The target is a eukaryotic 4a-hydroxytetrahydrobiopterin dehydratase, an enzyme of pterin cofactor recycling. The binding site lies near the start of the chain shown, and the binder is a 113-residue nanobody.

Target sequence: CGRDTPLLPADVVAARLPFLPDWALSDDGKAISRSFVAKNWGAAMAFINAASEVCEDEGHHPDLHLTNWRDVRVVLSTHAVGGLTLPDLVLAAKLDTVEVE

Starting nanobody: EVQLVESGGGVVQPGGSLRLSCVASRINFSTRWMAWYRQTPGNQRDWLATISPNGVTAYADSVKGRFTVSRDNAKNTVYLQMNSLRPEDTALYYCRDLNRGYWGQGTLVTVSS

Modelled complex:
């Protein structure tokens, strides 16, 4: 995602965010995040590897956090423009299709 | 402890109006993106309206023009003004904090002739 990608207007965020119910808007409105506790290390890594393929296909990459061996947190924002862009919401929706155990 | 408490539901005739309130406690309400949803038994919750901290709104097509979301940050309250009510608007109505994922307990609206 490049510097030419426009920031999402607040009304677009207002209309689209409700359809991503597993994703929470950050306090500053610049990111969305999703967290879960996987069944075990293997399940966490399976999600991360499957998510990686989706991200490569989209050309857009989140911050991925694996802590406490099975706690996964995914953070989406567009760092180049300092906030949320349409690619962030598109990728969030696509990551919702990746199975989590 | 965080609470979102909806009120203002009741029984109303078709074509009537109701105003729902959602009072928030123990959250920094003025920074929160707030939304209204509704749910009928056995179905998922349907989004109706969203309001940003500074008053930007969006509405689902099914309620656009009939429902208005508003907020009063001094009272930690979000409102849903519902006009021209129809029998299909009968549902349990919920508010939600979109920054934290909190839900209220719901207030029942029944539209019946």
């Amino acid at each position: 995602c490049g510097r030419d990608t426009p920031l999402l207007p607040a009304d677009v965020v207002a209309a689209r965010l409700p359809f991503l119910p597993d994703w929470a808007l950050s306090d500053d409105g610049k990111a969305i995040s999703r967290s879960f506790v996987a069944k075990n290390w293997g399940a966490a890594m399976a999600f991360i590897n499957a998510a990686s393929e989706v991200c490569e296909d989209e050309g857009h990459h989140p911050d991925l956090h694996l802590t406490n061996w099975r706690d996964v947190r995914v953070v989406l924002s567009t760092h180049a423009v300092g906030g949320l862009t349409l690619p962030d919401l598109v990728l969030a929706a696509k990551l919702d299709t990746v199975e989590v155990e | 402890e965080v609470q979102l408490v909806e009120s203002g539901g009741g029984v109303v005739q078709p074509g009537g109006s109701l105003r729902l309130s959602c009072v928030a406690s123990r959250i920094n309400f003025s920074t929160r993106w707030m939304a209204w949803y509704r749910q009928t038994p056995g179905n998922q919750r349907d989004w109706l309206a969203t309001i940003s901290p500074n008053g930007v709104t969006a509405y689902a097509d099914s309620v656009k023009g009939r429902f208005t979301v508003s907020r009063d940050n001094a009272k930690n309250t979000v409102y849903l003004q519902m006009n021209s009510l129809r029998p299909e608007d009968t549902a349990l109505y919920y508010c939600r904090d979109l920054n934290r994922g909190y839900w209220g307990q719901g207030t029942l609206v029944t539209v019946s002739s």

The site comprises helical residues between A10 and F19 and a loop from P21 to D27. Numbering runs sequentially along each chain, without an antibody scheme. Nothing here is measured in a lab: all structures and outcomes come from computer prediction. Each step mutates the nanobody and compares it with the template, the best design so far.

## Step 1: L98S and N99H

Problem: What do L98S and N99H do in CDR3?

Solution: They are predicted to weaken binding greatly. In the template, L98 rests against target L17 and shares a backbone hydrogen bond with L25, while N99 bonds to the backbone of target L25 and S26. The variant cannot be placed reliably, and either mutation could be responsible.

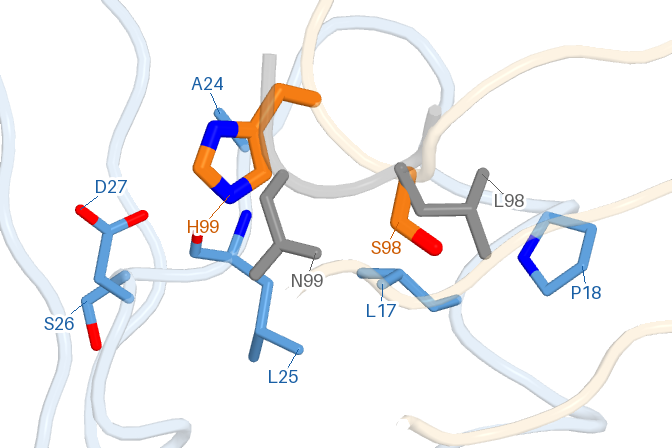
L98S and N99H near target L17, L25 and S26, with old side chains gray, new ones orange and target residues blue. Only one of the repeated predictions is pictured each time, with dashes for its possible hydrogen bonds; the text counts only contacts that most of the models share.

## Step 2: T31K

Problem: How does T31K in CDR1 compare?

Solution: It scores level with the template and is not kept. T31 has no consistent contact, and lysine only grazes target D27, probably too loosely for their opposite charges to matter.

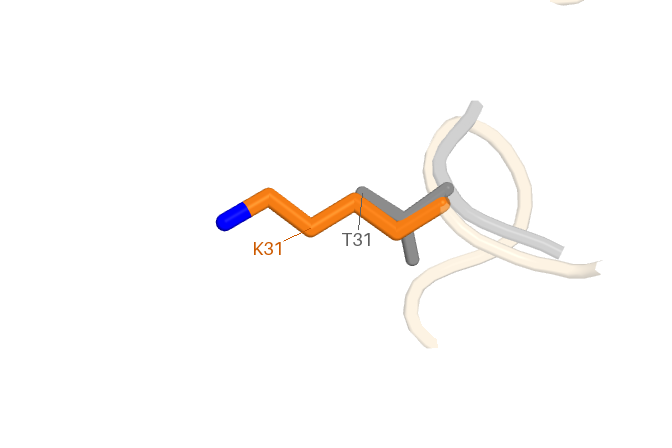
T31K, with no target residue near enough to draw.

## Step 3: W33L and L98Y

Problem: What follows from W33L in CDR1 with L98Y in CDR3?

Solution: The pair scores far below the template. W33 normally covers target A10, V13, A14 and L25. Leucine offers less surface there, while tyrosine adds bulk near target L17. No dependable pose emerges, and the two effects cannot be separated here.

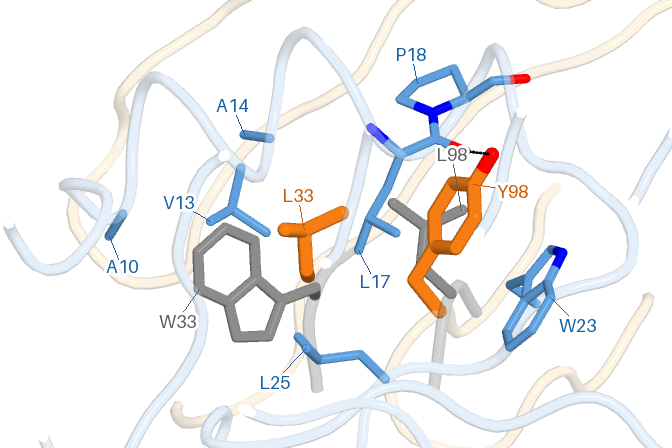
W33L and L98Y near target A10, V13, A14, L17 and L25.

## Step 4: V56E and N99S

Problem: What happens with V56E in CDR2 and N99S in CDR3?

Solution: They are predicted to destabilize the complex severely. V56 lies against target A10 and D11, so glutamate might repel D11. Serine may be too short for N99's backbone bonds. With the pose uncertain, both explanations remain guesses.

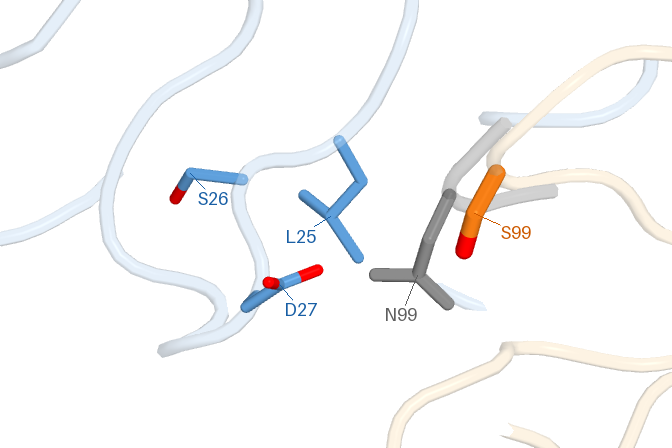
N99S beside target L25, S26 and D27.

## Step 5: W33N and N99S

Problem: How does N99S fare alongside W33N?

Solution: This combination is predicted to impair binding heavily, and no reliable pose results. Asparagine is a small, polar replacement for a ring that covers a nonpolar target patch, but the simultaneous N99S prevents assigning blame.

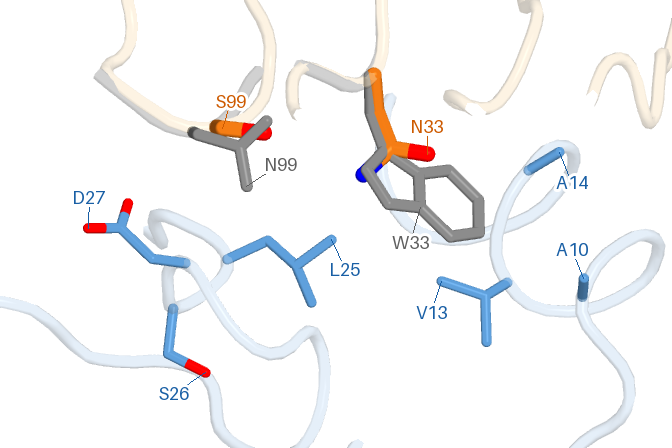
W33N and N99S overlaid on the template's pose, near target V13, A14, L25 and S26.

## Step 6: N99T

Problem: What does N99T do alone?

Solution: It scores far below the template. The bond to target S26 disappears. The main-chain bond with target L25 passes from L98 to T99, and L98 now meets target P18. This suggests that CDR3 slips without asparagine to position it.

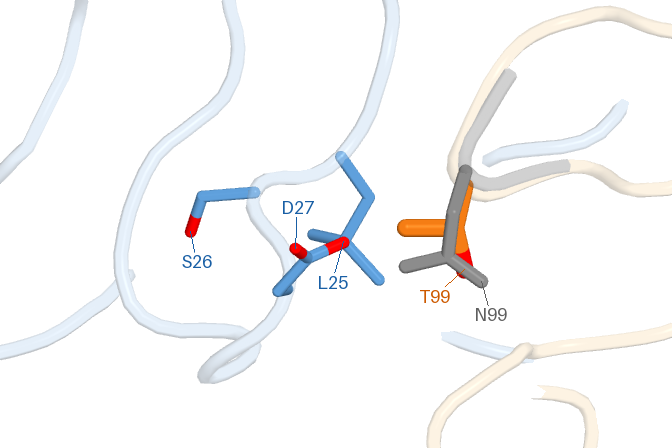
N99T beside target L25, S26 and D27.

## Step 7: S52T and N54E

Problem: What is the effect of S52T and N54E in CDR2?

Solution: Together they are predicted to improve binding, and both enter the template. S52 has no consistent contact, whereas T52 brushes target A10 and A14. Position 54 makes no lasting contact either way. Threonine's extra methyl may fill a small gap, though neither mutation is tested alone.

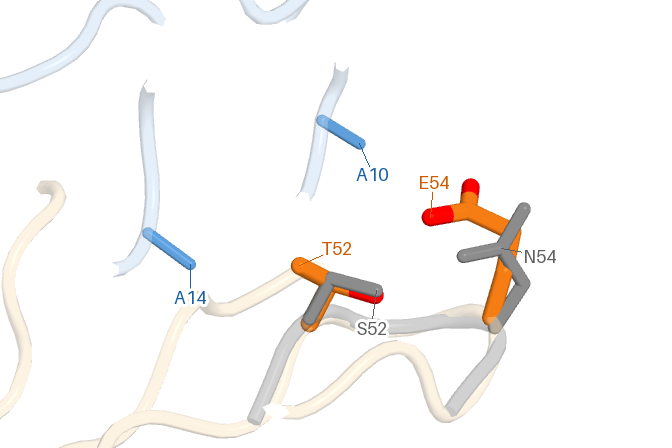
S52T and N54E, with target A10 and A14.

## Step 8: L98Y

Problem: How does L98Y fare by itself?

Solution: It is predicted to diminish binding sharply. Tyrosine keeps the target L17 contact and the L25 backbone bond, and also reaches P18. However, neighboring N99 loses its bond to target L25. The larger ring may disturb the loop more than its added contact repays.

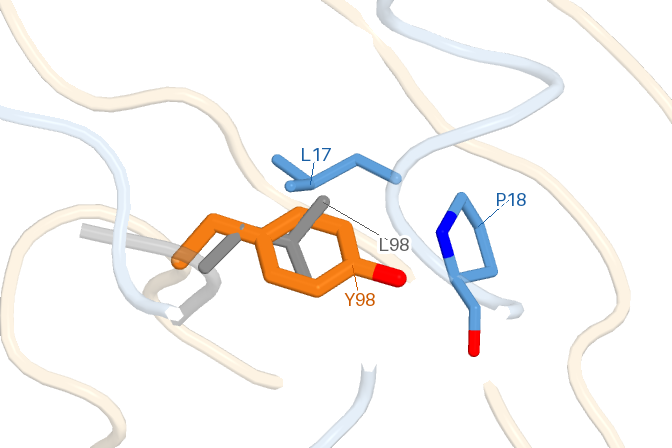
L98Y beside target L17 and P18.

## Step 9: V56M

Problem: What does V56M change in CDR2?

Solution: The variant scores below the template. Methionine meets target A10 and D11 just as valine does, so the contacts do not explain the drop.

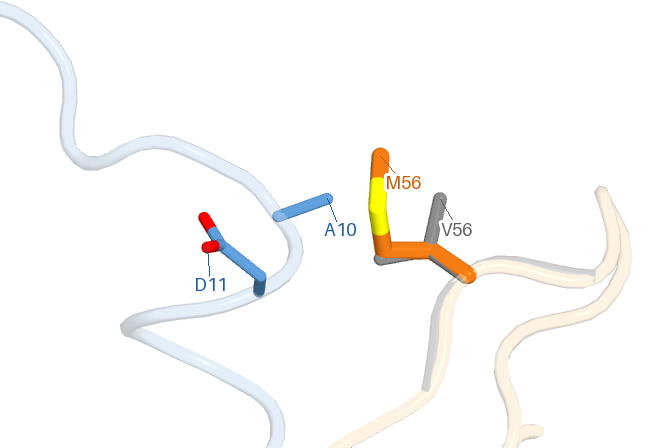
V56M beside target A10 and D11.

## Step 10: E54D and R100G

Problem: What comes of E54D in CDR2 with R100G in CDR3?

Solution: Predicted binding is essentially unchanged, and the template stays. Position 54 still has no regular contact. Glycine gives up R100's salt bridge with target D27, while N99 gains contact with target L25. The bridge appears dispensable, at least in this combination.

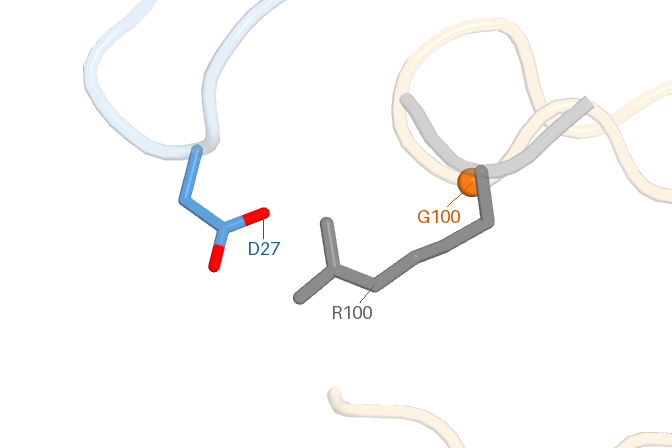
R100G beside target D27.

## Step 11: T50N and R96G

Problem: How do T50N in CDR2 and R96G in CDR3 compare?

Solution: They are predicted to destabilize the complex greatly. T50 sits against target A14 and hydrogen-bonds to its backbone, and R96 bonds to the backbone of target P21. Both anchors change at once, and the variant has no trustworthy pose.

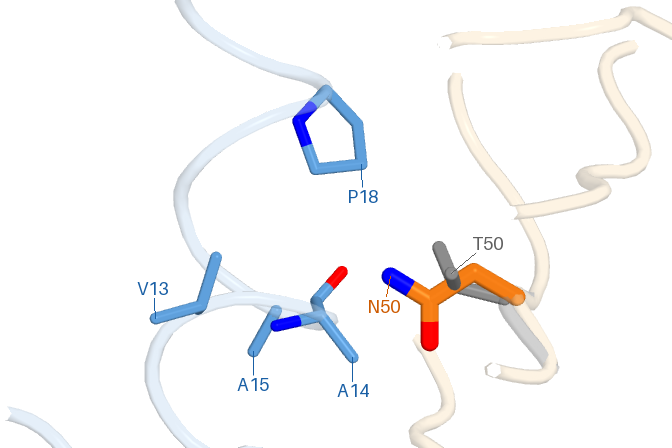
T50N overlaid on the template's pose, near target V13, A14, A15 and P18.

## Step 12: T57V and N99Q

Problem: What results from T57V in CDR2 and N99Q in CDR3?

Solution: The pair is predicted to weaken binding. Position 57 skims target D11 either way. Q99 keeps the S26 backbone bond but lies against target L25 without bonding to it. The bonds from R96 to target P21 and L98 to target L25 also vanish. The longer amide may displace CDR3, although T57V could contribute.

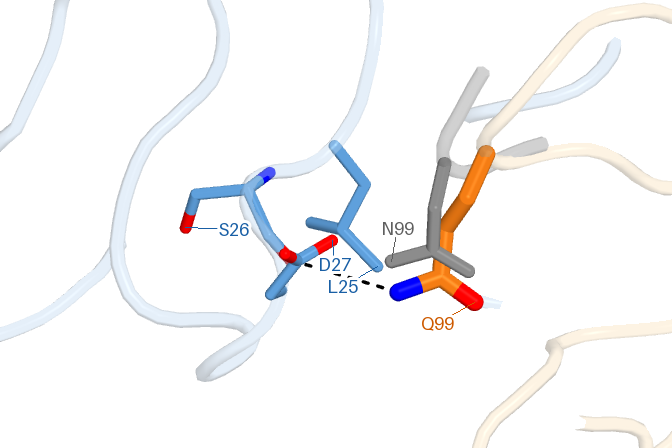
N99Q beside target L25, S26 and D27.

## Step 13: L98Q

Problem: What does L98Q do in CDR3?

Solution: It scores below the template. Leucine's close contact with target L17 and backbone bond with L25 give way to faint contacts with L17, P18, A24 and L25. R96 also loses its bond to target P21. A polar side chain probably seats poorly on this nonpolar surface.

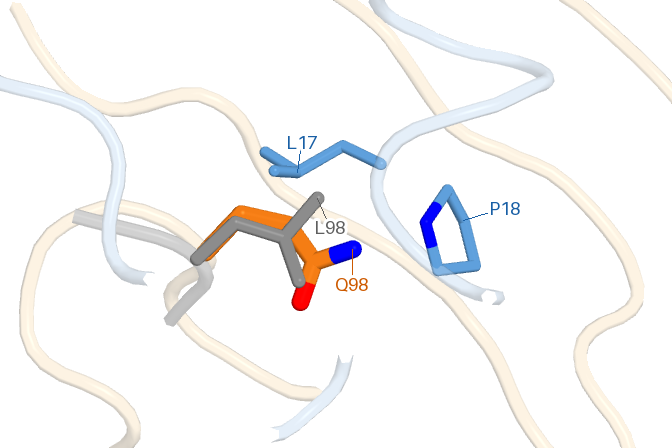
L98Q beside target L17 and P18.

## Step 14: T50N

Problem: What happens when T50N is made alone?

Solution: It is predicted to impair binding severely even with R96 intact, and the pose is again unreliable. Asparagine can form hydrogen bonds, but probably cannot match threonine's combination of a hydroxyl and a compact fit against target A14.

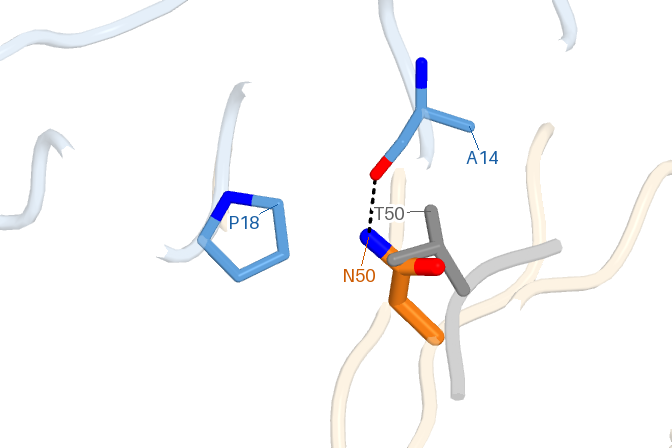
T50N beside target A14 and P18.

## Step 15: W33I

Problem: How does W33I in CDR1 fare?

Solution: It scores far below the template and yields no dependable pose. Isoleucine is hydrophobic, yet probably too small to span target A10, V13, A14 and L25. The earlier leucine and asparagine variants are consistent with a need for the broad ring.

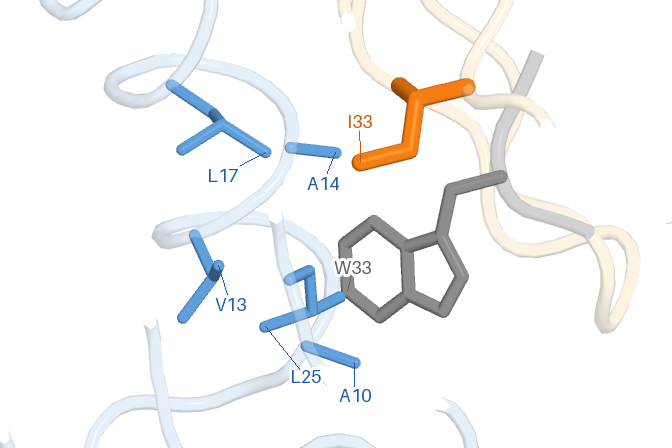
W33I near target A10, V13, A14, L17 and L25.

## Step 16: R100E

Problem: What is the effect of R100E in CDR3?

Solution: It is predicted to diminish binding drastically, leaving the placement uncertain. Glutamate replaces the salt-bridge partner of target D27 with a like charge. Since glycine is tolerated in step 10, repulsion is a likelier cause than loss of the bridge.

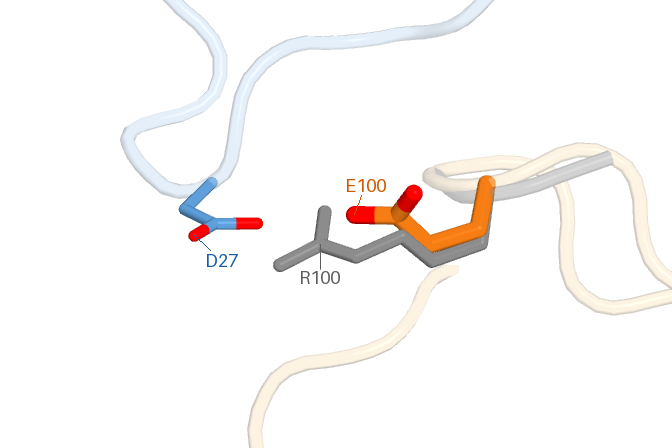
R100E overlaid on the template's pose, beside target D27.

## Step 17: T50R

Problem: What does T50R do in CDR2?

Solution: It is predicted to weaken binding greatly, with no reliable pose. A long, charged arginine probably cannot fit where threonine nestles against target A14. As with asparagine, the position seems to demand a particular shape.

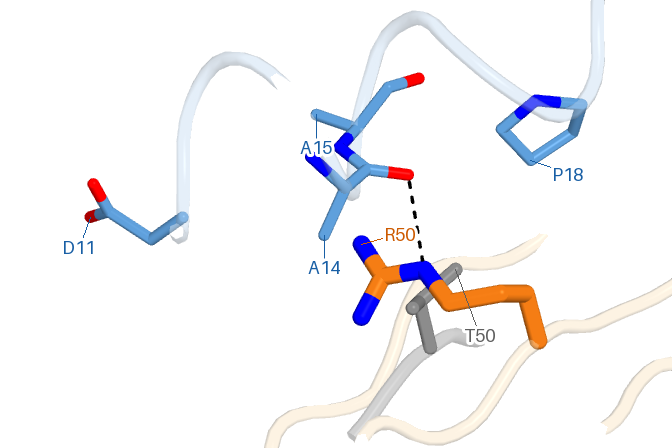
T50R near target D11, A14, A15 and P18.

## Step 18: G101L

Problem: How does G101L in CDR3 compare?

Solution: It is predicted to boost binding greatly and joins the template. Glycine has no consistent contact, whereas leucine settles against target D22, W23 and A24. The gain probably comes from covering unused loop surface while the existing contacts hold.

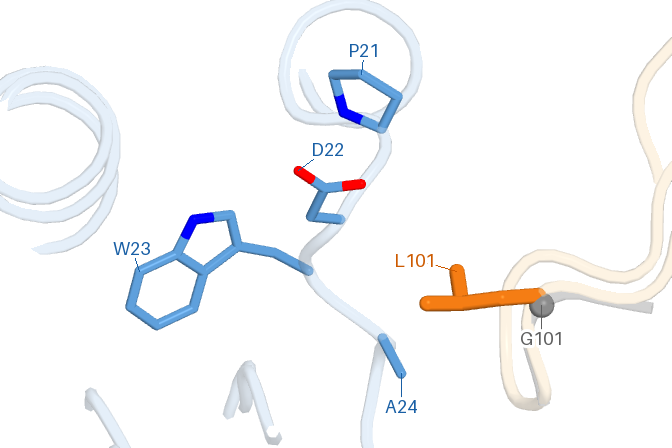
G101L beside target P21, D22, W23 and A24.

## Step 19: T52F

Problem: What follows from T52F in CDR2?

Solution: It scores far below the template and cannot be placed with confidence. T52 lightly meets target A10 and A14, and a space that accepts serine or threonine is probably too tight for a phenyl ring.

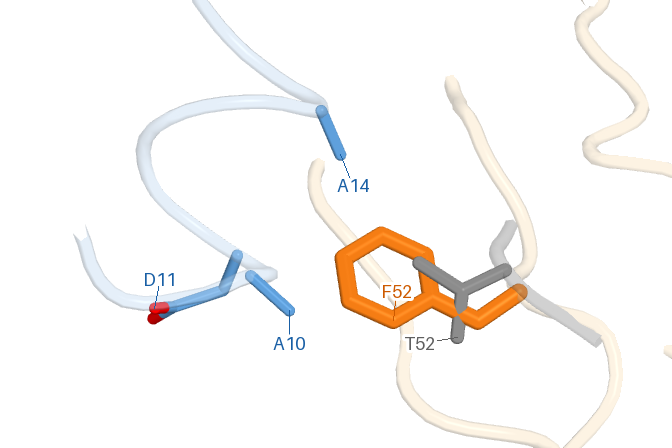
T52F near target A10, D11 and A14.

## What the target favors

The best design comes from step 18 and carries S52T, N54E and G101L. It scores far above the start, with a confidently predicted interface.

Final nanobody: EVQLVESGGGVVQPGGSLRLSCVASRINFSTRWMAWYRQTPGNQRDWLATITPEGVTAYADSVKGRFTVSRDNAKNTVYLQMNSLRPEDTALYYCRDLNRLYWGQGTLVTVSS

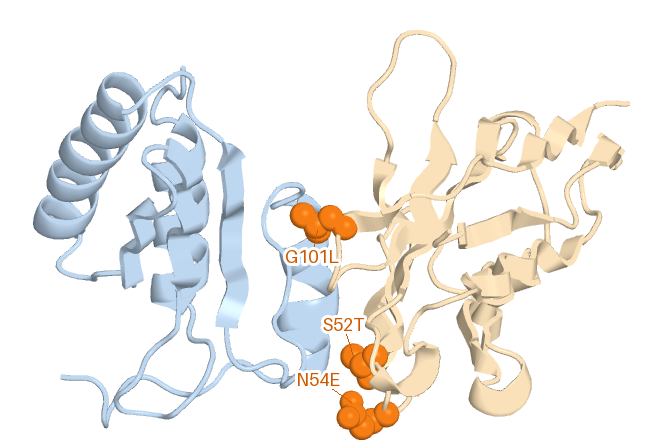
The final complex, with the target pale blue, the nanobody pale orange and side chains changed from the start as orange spheres.

Against the target's helical stretch, the predictions favor a broad tryptophan at nanobody position 33, threonine at 50 for the A14 backbone, a small residue at 52 and valine at 56. Nanobody W47 meets target A15, P18 and F19, and A58 meets A14 and A15, but neither is varied.

Along the target's loop, they favor leucine at 98 to touch L17 and pair with the L25 backbone, asparagine at 99 to bond to L25 and S26, and leucine at 101 to cover D22 through A24. Nanobody R96 bonds to target P21, though it is never tested alone. Positions 31 and 54 appear tolerant, and 100 seems to accept arginine or glycine.

The predictions argue against shrinking W33, adding bulk at 50 or 52, placing a polar or aromatic residue at 98, replacing N99, or setting a negative charge opposite target D27. They favor preserving the backbone hydrogen bonds and adding nonpolar contact where there is room.